The target is a bacterial DUF985 domain-containing protein, and the sequence used here may represent just one domain of it. The binding site spans a few strands and their neighboring loops, a surface that mixes prolines and phenylalanines with charged residues.

Target sequence: MTADEVIALLGLVPHPEGGHFRETFRDPTEVAPGRAASTAIYFLLAKGERSHWHRVDAAEVWHWHGGAPLRLSVAADRATPETVTLGQNLAAGERPQAVVPAHAWQAAESLGDWTLVGCTVAPGFSFETFELAPPDFAP

The starting design is a three-helix minibinder of 69 residues: MSEEKKKKFEELIKELSEARKKYLKESSKAYGKRIVKNMKLLEEAIRDEDQPEIYIEMAKFYIKLVRSQ

Modelled complex:
């Protein structure tokens, strides 16, 4: 399957950070007024796309689902980024999930034609507390 | 959908379109072109009142983003 076929099949739309997403779950339980206990999305990055540096006010877990491996970069307070390769080849050092701590900068790119992940955020994701870095930002 | 809710959607769509058109005049880089394209697609997607809340939040985010640049 191509990236465009996956996007069409799953009903994905462009995300402000780059790539395409769809929110698949918003917990009806709230931890505060207007703040869901958790959310989940599908997220797809195609070749040549980046998830640009961004941060959220909650921990986020990336779950590899298919396609190529994905390089996830994490930086606290503009520190030197650390990377993990998301994927299923455990012997090659790939891991199928990783946690980004609340308030840490994160960025990502696929290492092939496309990567599909799930992203879970708890407390639930809100664009009100989502921060997208300027285009020339580098930690 | 109430008439008040419908009016709020129409105002949001108009504001999103105005912010996009102004930012388009000011941006010539690949990053800015992606943002403008995504805003236009979102504008088309939220024309009906049965859109997920997350798309409304995303529209407000884009408006704030391009005005801060």
């Amino acid at each position: 399957m191509t990236a465009d076929e996956v996007i069409a099949l799953l009903g994905l739309v462009p995300h402000p950070e780059g790539g395409h997403f769809r929110e698949t779950f918003r917990d009806p339980t709230e931890v505060a007024p207007g703040r869901a206990a958790s959310t989940a999305i599908y997220f797809l990055l195609a070749k040549g796309e980046r998830s640009h540096w961004h941060r959220v006010d909650a921990a986020e877990v990336w779950h590899w689902h298919g396609g190529a491996p994905l390089r996830l970069s994490v930086a606290a307070d503009r520190a030197t980024p650390e990377t993990v390769t998301l994927g299923q080849n455990l012997a090659a050092g790939e891991r199928p999930q990783a946690v980004v701590p609340a308030h840490a900068w994160q960025a990502a790119e696929s290492l092939g034609d496309w990567t599909l992940v799930g992203c879970t955020v708890a407390p639930g994701f809100s664009f009100e507390t989502f921060e997208l870095a300027p285009p020339d930002f580098a930690p | 959908m109430s008439e008040e809710k419908k009016k709020k959607f129409e105002e949001l769509i108009k504001e999103l379109s105005e912010a996009r058109k102004k930012y388009l005049k000011e941006s010539s880089k690949a990053y800015g072109k992606r943002i403008v394209k995504n805003m236009k697609l979102l504008e088309e997607a939220i024309r009906d009142e049965d859109q997920p809340e997350i798309y409304i939040e995303m529209a407000k985010f884009y408006i704030k983003l391009v005005r801060s640049q």

At the outset, the binder's third helix lays I54, E57, M58 and F61 against target F127, while its second helix reaches target P14, P16 and P135. Residues belong to the binder unless marked as the target's, and each candidate is made from the parent, the best design so far. All structures and changes in binding described here come from computation, not experiment.

Q: What does Y31M+P52A+E57D do to the starting design?

A: Predicted affinity rises, and this becomes the parent. On helix 2, M31 trades the tyrosine's packing against target P135 for a light touch on target P16 and L132. On helix 3, D57 stays against target F127 but loses the glutamate's hydrogen bonds, and position 52 remains off the interface. Loop residue D48 gains a salt bridge to target R22, which may help, though no single mutation can take the credit.

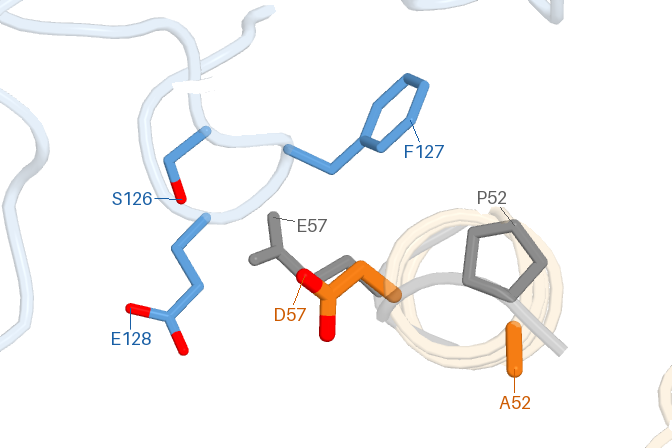
E57D and P52A, with old side chains in gray, new ones in orange, and target S126, F127 and E128 in blue. The close-ups each come from a single predicted structure, whose polar contacts are dashed; a bond that most other predictions lack is treated as absent in the text.

Q: How does helix 3 respond to I54W+Y55W+F61Q?

A: Predicted affinity falls sharply, and no reliable binding pose emerges. In the parent, I54 fits against target F21, E23 and F127, Y55 grazes target V13 and R22, and F61 covers target P16, F127, F130 and L132. Two tryptophans may crowd the interface, while glutamine is probably too polar for F61's greasy patch.

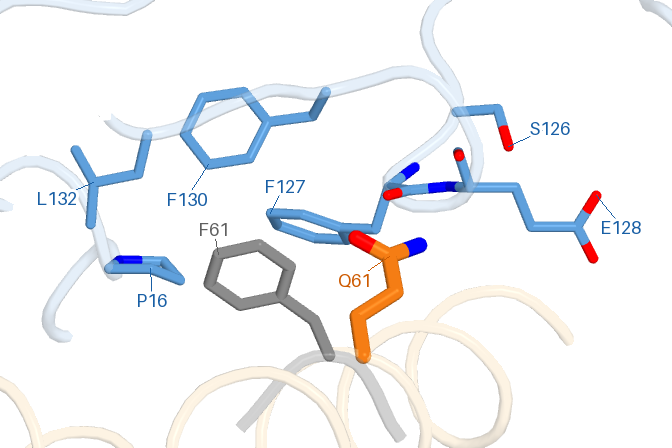
F61Q, laid onto the parent's pose, with target P16, F127, F130 and L132.

Q: What about D50E+D57R+Y62H?

A: The calculation strongly disfavors it and cannot place the binder with confidence. Loop residue D50 ordinarily pairs with target R22, while D57 and Y62 rest on target F127 and P16, respectively. A long, positive arginine or a smaller, more polar histidine could upset that packing.

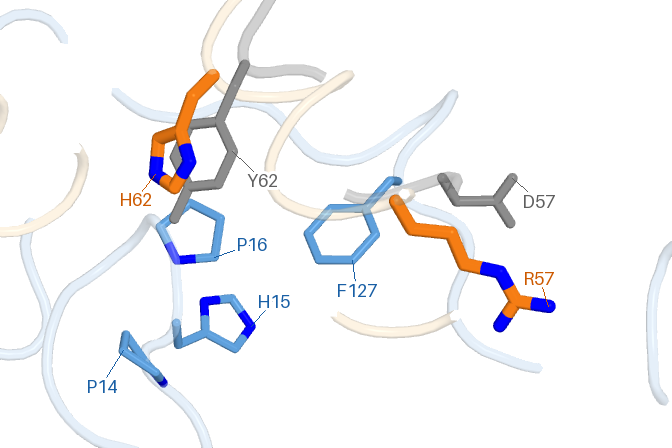
Y62H and D57R with target P14, H15, P16 and F127.

Q: What comes of I54Q+D57L+Y62F, all on helix 3?

A: The set is predicted to destabilize the complex severely, leaving its geometry uncertain. Both I54 and D57 border target F127, and the mutations reverse which of the two is polar. Y62F keeps the ring that meets target P16, so it seems the mildest of the three.

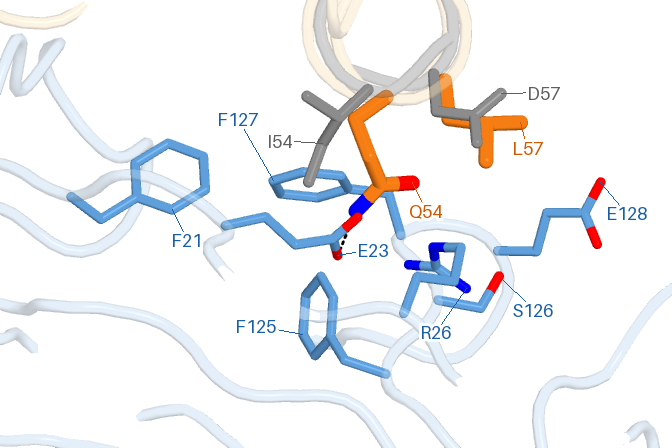
I54Q and D57L with target F21, E23, F125, S126 and F127.

Q: How does R34L+Q51Y+M58I fare?

A: Predicted affinity drops steeply, with no dependable pose. In the parent, R34 on helix 2 and Q51 in the loop hydrogen-bond to the target backbone at P16 and E23, respectively. Leucine's side chain cannot make such a bond, and branched isoleucine may fit poorly where flexible M58 lies among target P16, F21 and F127.

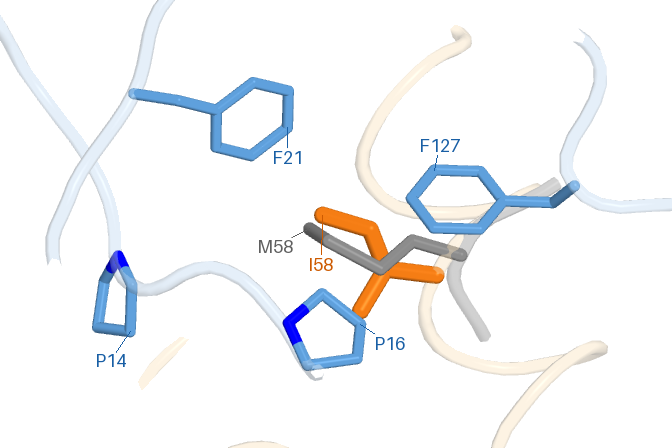
M58I with target P14, P16, F21 and F127.

Q: What happens with D48E+D50N+F61Y?

A: It is heavily disfavored by the calculation. Both loop salt bridges to target R22 disappear, along with Q51's hold on target R22 and E23. Y61 keeps most of the phenylalanine's contacts but misses target L132. Even conservative substitutions can together loosen two parts of a modelled interface.

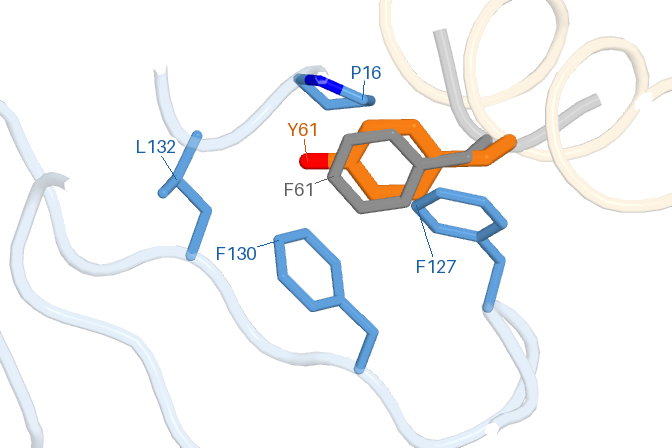
F61Y with target P16, F127, F130 and L132.

Q: And D50R+Q51N+D57E?

A: Predicted affinity falls a long way. E57 still lies against target F127, but neither R50 nor D48 pairs with target R22, and the shorter N51 only brushes target E23. Placing a positive charge near the target's arginine plausibly pushes the loop away.

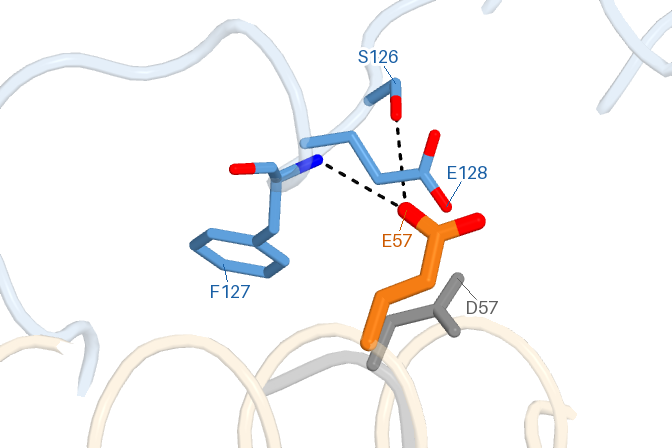
D57E with target S126, F127 and E128.

Q: What is the effect of S28N+A45S, in a loop and helix 2?

A: The pair is predicted to destabilize the complex. Neither position holds a lasting contact with the target before or after, so the contacts do not explain the loss.

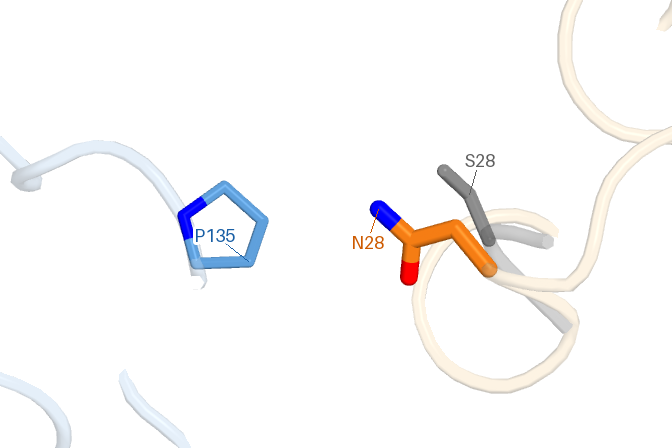
S28N with target P135.

Q: Where does Q51E+Y55Q+M58F lead?

A: To a large fall in predicted affinity, without a trustworthy pose. Glutamate lacks the amide donor that Q51 may use on the backbone of target E23, and Y55Q removes a ring near target V13. A rigid phenylalanine may also be too bulky for M58's place among target P16, F21 and F127.

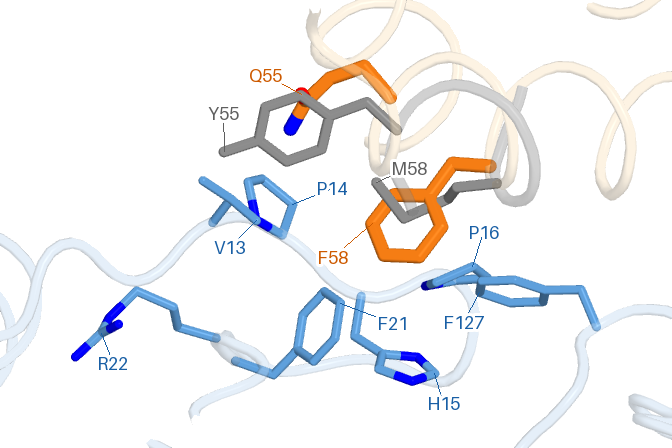
M58F and Y55Q with target V13, P16, F21, R22 and F127.

Q: How does A30E+R34Y+R47E compare with the parent?

A: The calculation disfavors it. Positions 30 and 47 stay off the interface, while Y34 exchanges the arginine's bond to target P16 for a backbone bond at target H15 and packing on target G18. Helix 2 rearranges its contacts and F61 loses target L132, so the new bond may come at a price.

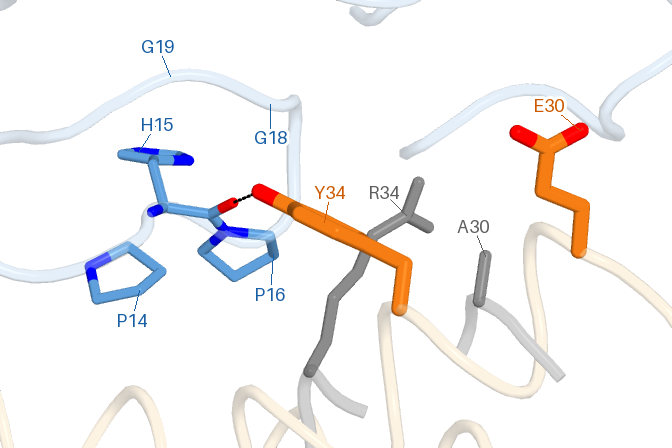
R34Y and A30E, with the parent laid onto the new pose, beside target H15, P16 and G18.

Q: What does D48R+I54L+L65H do?

A: It is predicted to destabilize the complex greatly. On helix 3, H65 meets target L132 more fully than leucine does, but L54 misses target F21. Both loop salt bridges to target R22 vanish, as in the D50R candidate, again suggesting repulsion between arginines.

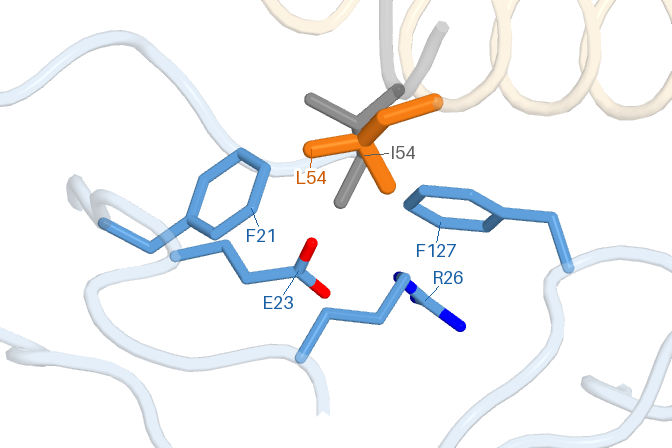
I54L with target F21, E23, R26 and F127.

Q: What follows from L41A+Q51D+F61M?

A: Predicted affinity plunges, and the binder shifts. On helix 2, A41 touches target P14 instead of V13. D51 lets go of target R22 and E23, the loop's salt bridges break, and M61 fails to reach target L132. New packing by M31 apparently cannot make up the difference.

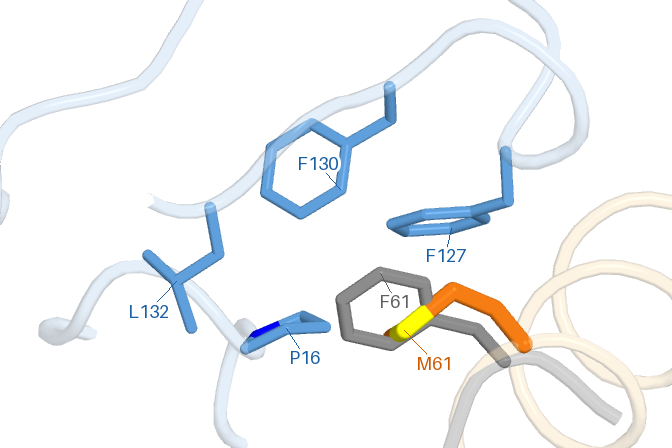
F61M with target P16, F127, F130 and L132.

Q: How about Q51S+D57E+Y62N?

A: This candidate is strongly disfavored by the calculation, and its placement is unresolved. Serine may be too short to reach target E23 as Q51 does, and asparagine removes the ring that lies on target P16. E57 is a less likely culprit, since it sits well in the starting design.

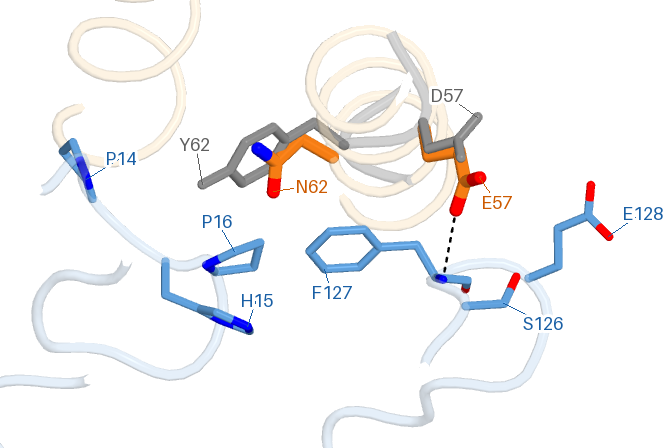
D57E and Y62N with target P14, P16, S126 and F127.

Q: What changes with R34A+D50E?

A: Predicted affinity falls. E50 preserves the salt bridge to target R22, whereas A34 gives up the hydrogen bond to target P16. As in the R34Y candidate, helix 2 contacts shuffle and F61 loses target L132, hinting that R34 helps position the binder.

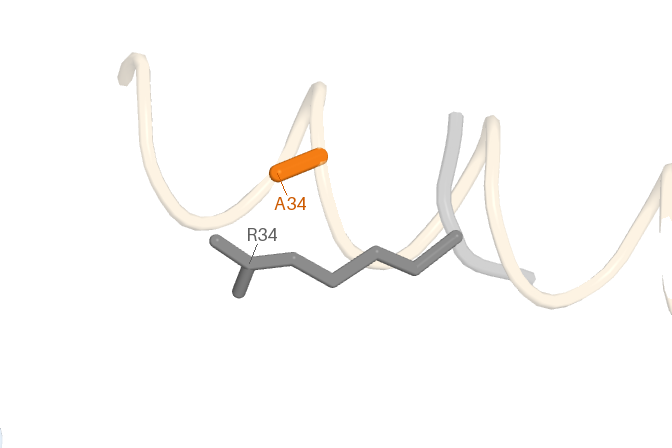
R34A, with the parent laid onto the new pose and no target residue close enough to draw.

Q: What does the calculation make of A19D+F61Y?

A: It disfavors the pair. Position 19 on helix 1 stays clear of the target, Y61 again misses target L132, and D50 loses its bridge to target R22. The added hydroxyl may suit this hydrophobic patch poorly, though aspartate could also unsettle helix 1.

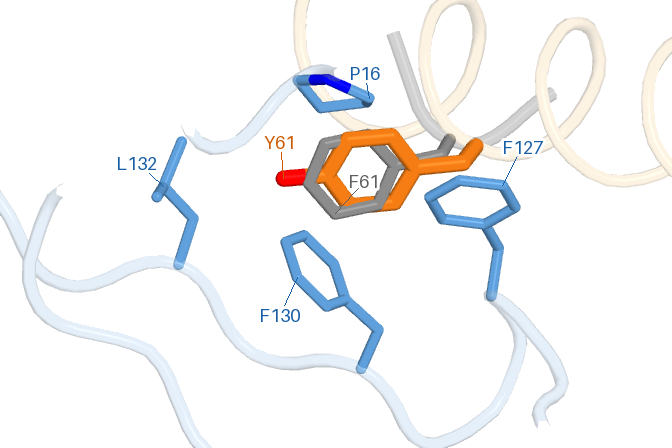
F61Y among target P16, F127, F130 and L132.

Q: What happens with S17E+Y23M on helix 1?

A: The mutations are predicted to stabilize the complex, and this becomes the parent. Neither position engages the target before or after, so the effect is presumably indirect. M31 gains packing against target H52 and P135, and N38 against target P14. Meanwhile, K37 leaves target P14, L41 leaves target V13, and D48 loses its salt bridge. Helix 1 may be influencing how helix 2 settles.

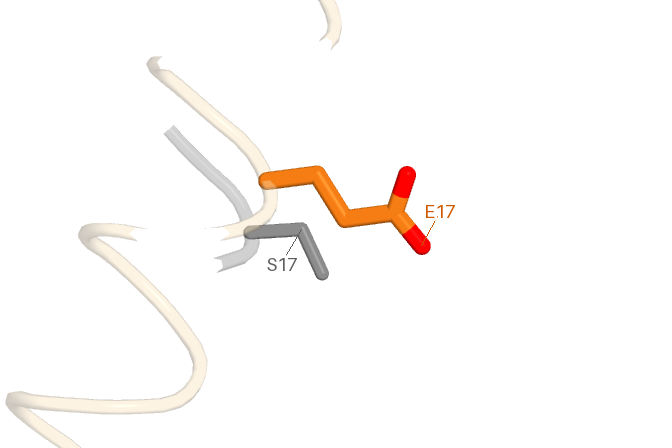
S17E, with no target residue near enough to show.

Q: How does helix 2 respond to K37A+N38A?

A: Predicted affinity falls sharply. K37 has no stable target contact in this parent, but N38 both rests against target P14 and hydrogen-bonds to the backbone of target H15. A38 does neither, and M31 loses target H52 and P135. N38A is the likelier cause, though it is not tested alone.

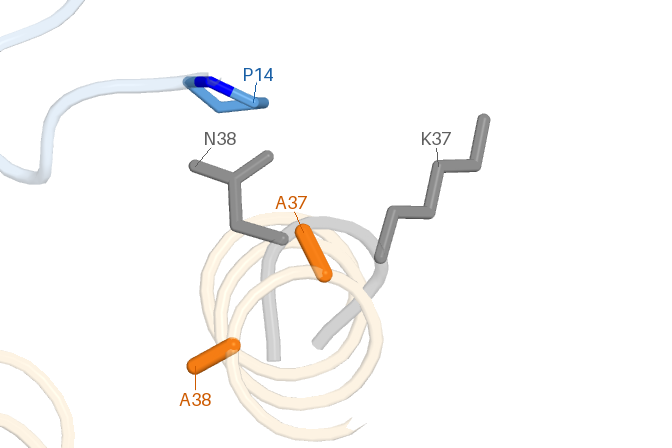
N38A and K37A, with the parent laid onto the new pose, beside target P14.

Q: And what of E11K+K37A+V66A, one on each helix?

A: The combination is disfavored by the calculation. Positions 11 and 66 remain off the interface. A37 now touches target P14, while N38 loses that packing and M31 again leaves target H52 and P135. Regaining D48's salt bridge does not appear to compensate.

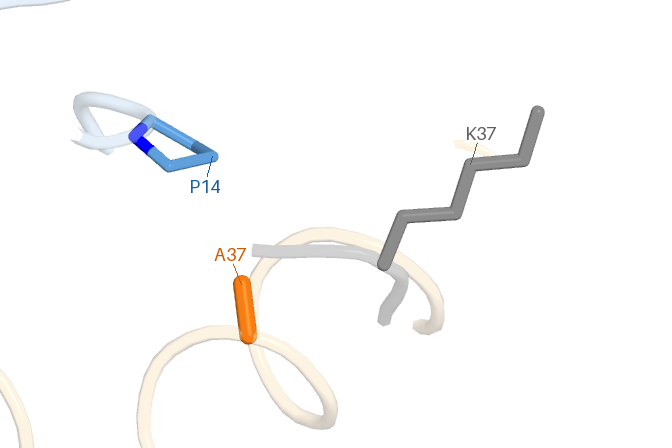
K37A, with the parent laid onto the new pose, beside target P14.

The best design overall carries S17E+Y23M+Y31M+P52A+E57D. Its predicted affinity is far above that of the starting design, and its interface is modelled with confidence.

Final sequence: MSEEKKKKFEELIKELEEARKKMLKESSKAMGKRIVKNMKLLEEAIRDEDQAEIYIDMAKFYIKLVRSQ

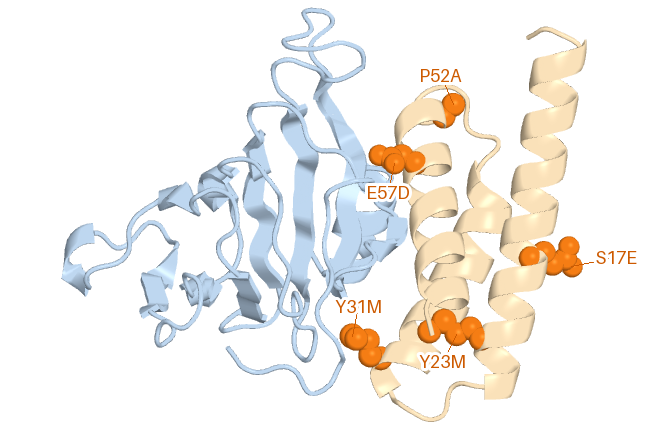
The final complex, with the target in pale blue, the binder in pale orange, and side chains that differ from the start as orange spheres.

The predictions favor a binder whose third helix covers the hydrophobic surface around target P16, F21 and F127. That means a branched aliphatic I54, a flexible M58, a nonpolar ring at F61 reaching target F130 and L132, and an aromatic Y62 against target P16. Beside them, D57 hydrogen-bonds to target S126 and the backbone of target F127 in the final model, despite the like charge of target E128 nearby.

Around this core, the favored side chains are polar ones that reach the target's backbone: R34 to target P16, N38 to target H15 and Q51 to target E23. L41 adds packing on target P14, M31 meets target H52 and P135, and K29 pairs with target D136. The loop's salt bridges to target R22 look dispensable, since the best design does without them.

Because every candidate combines mutations, the lessons for single positions remain inferences. Taken together, the predictions favor avoiding positive charge at 48 and 50, shortened side chains at 34, 38 and 51, and added polarity or bulk in the hydrophobic core of helix 3.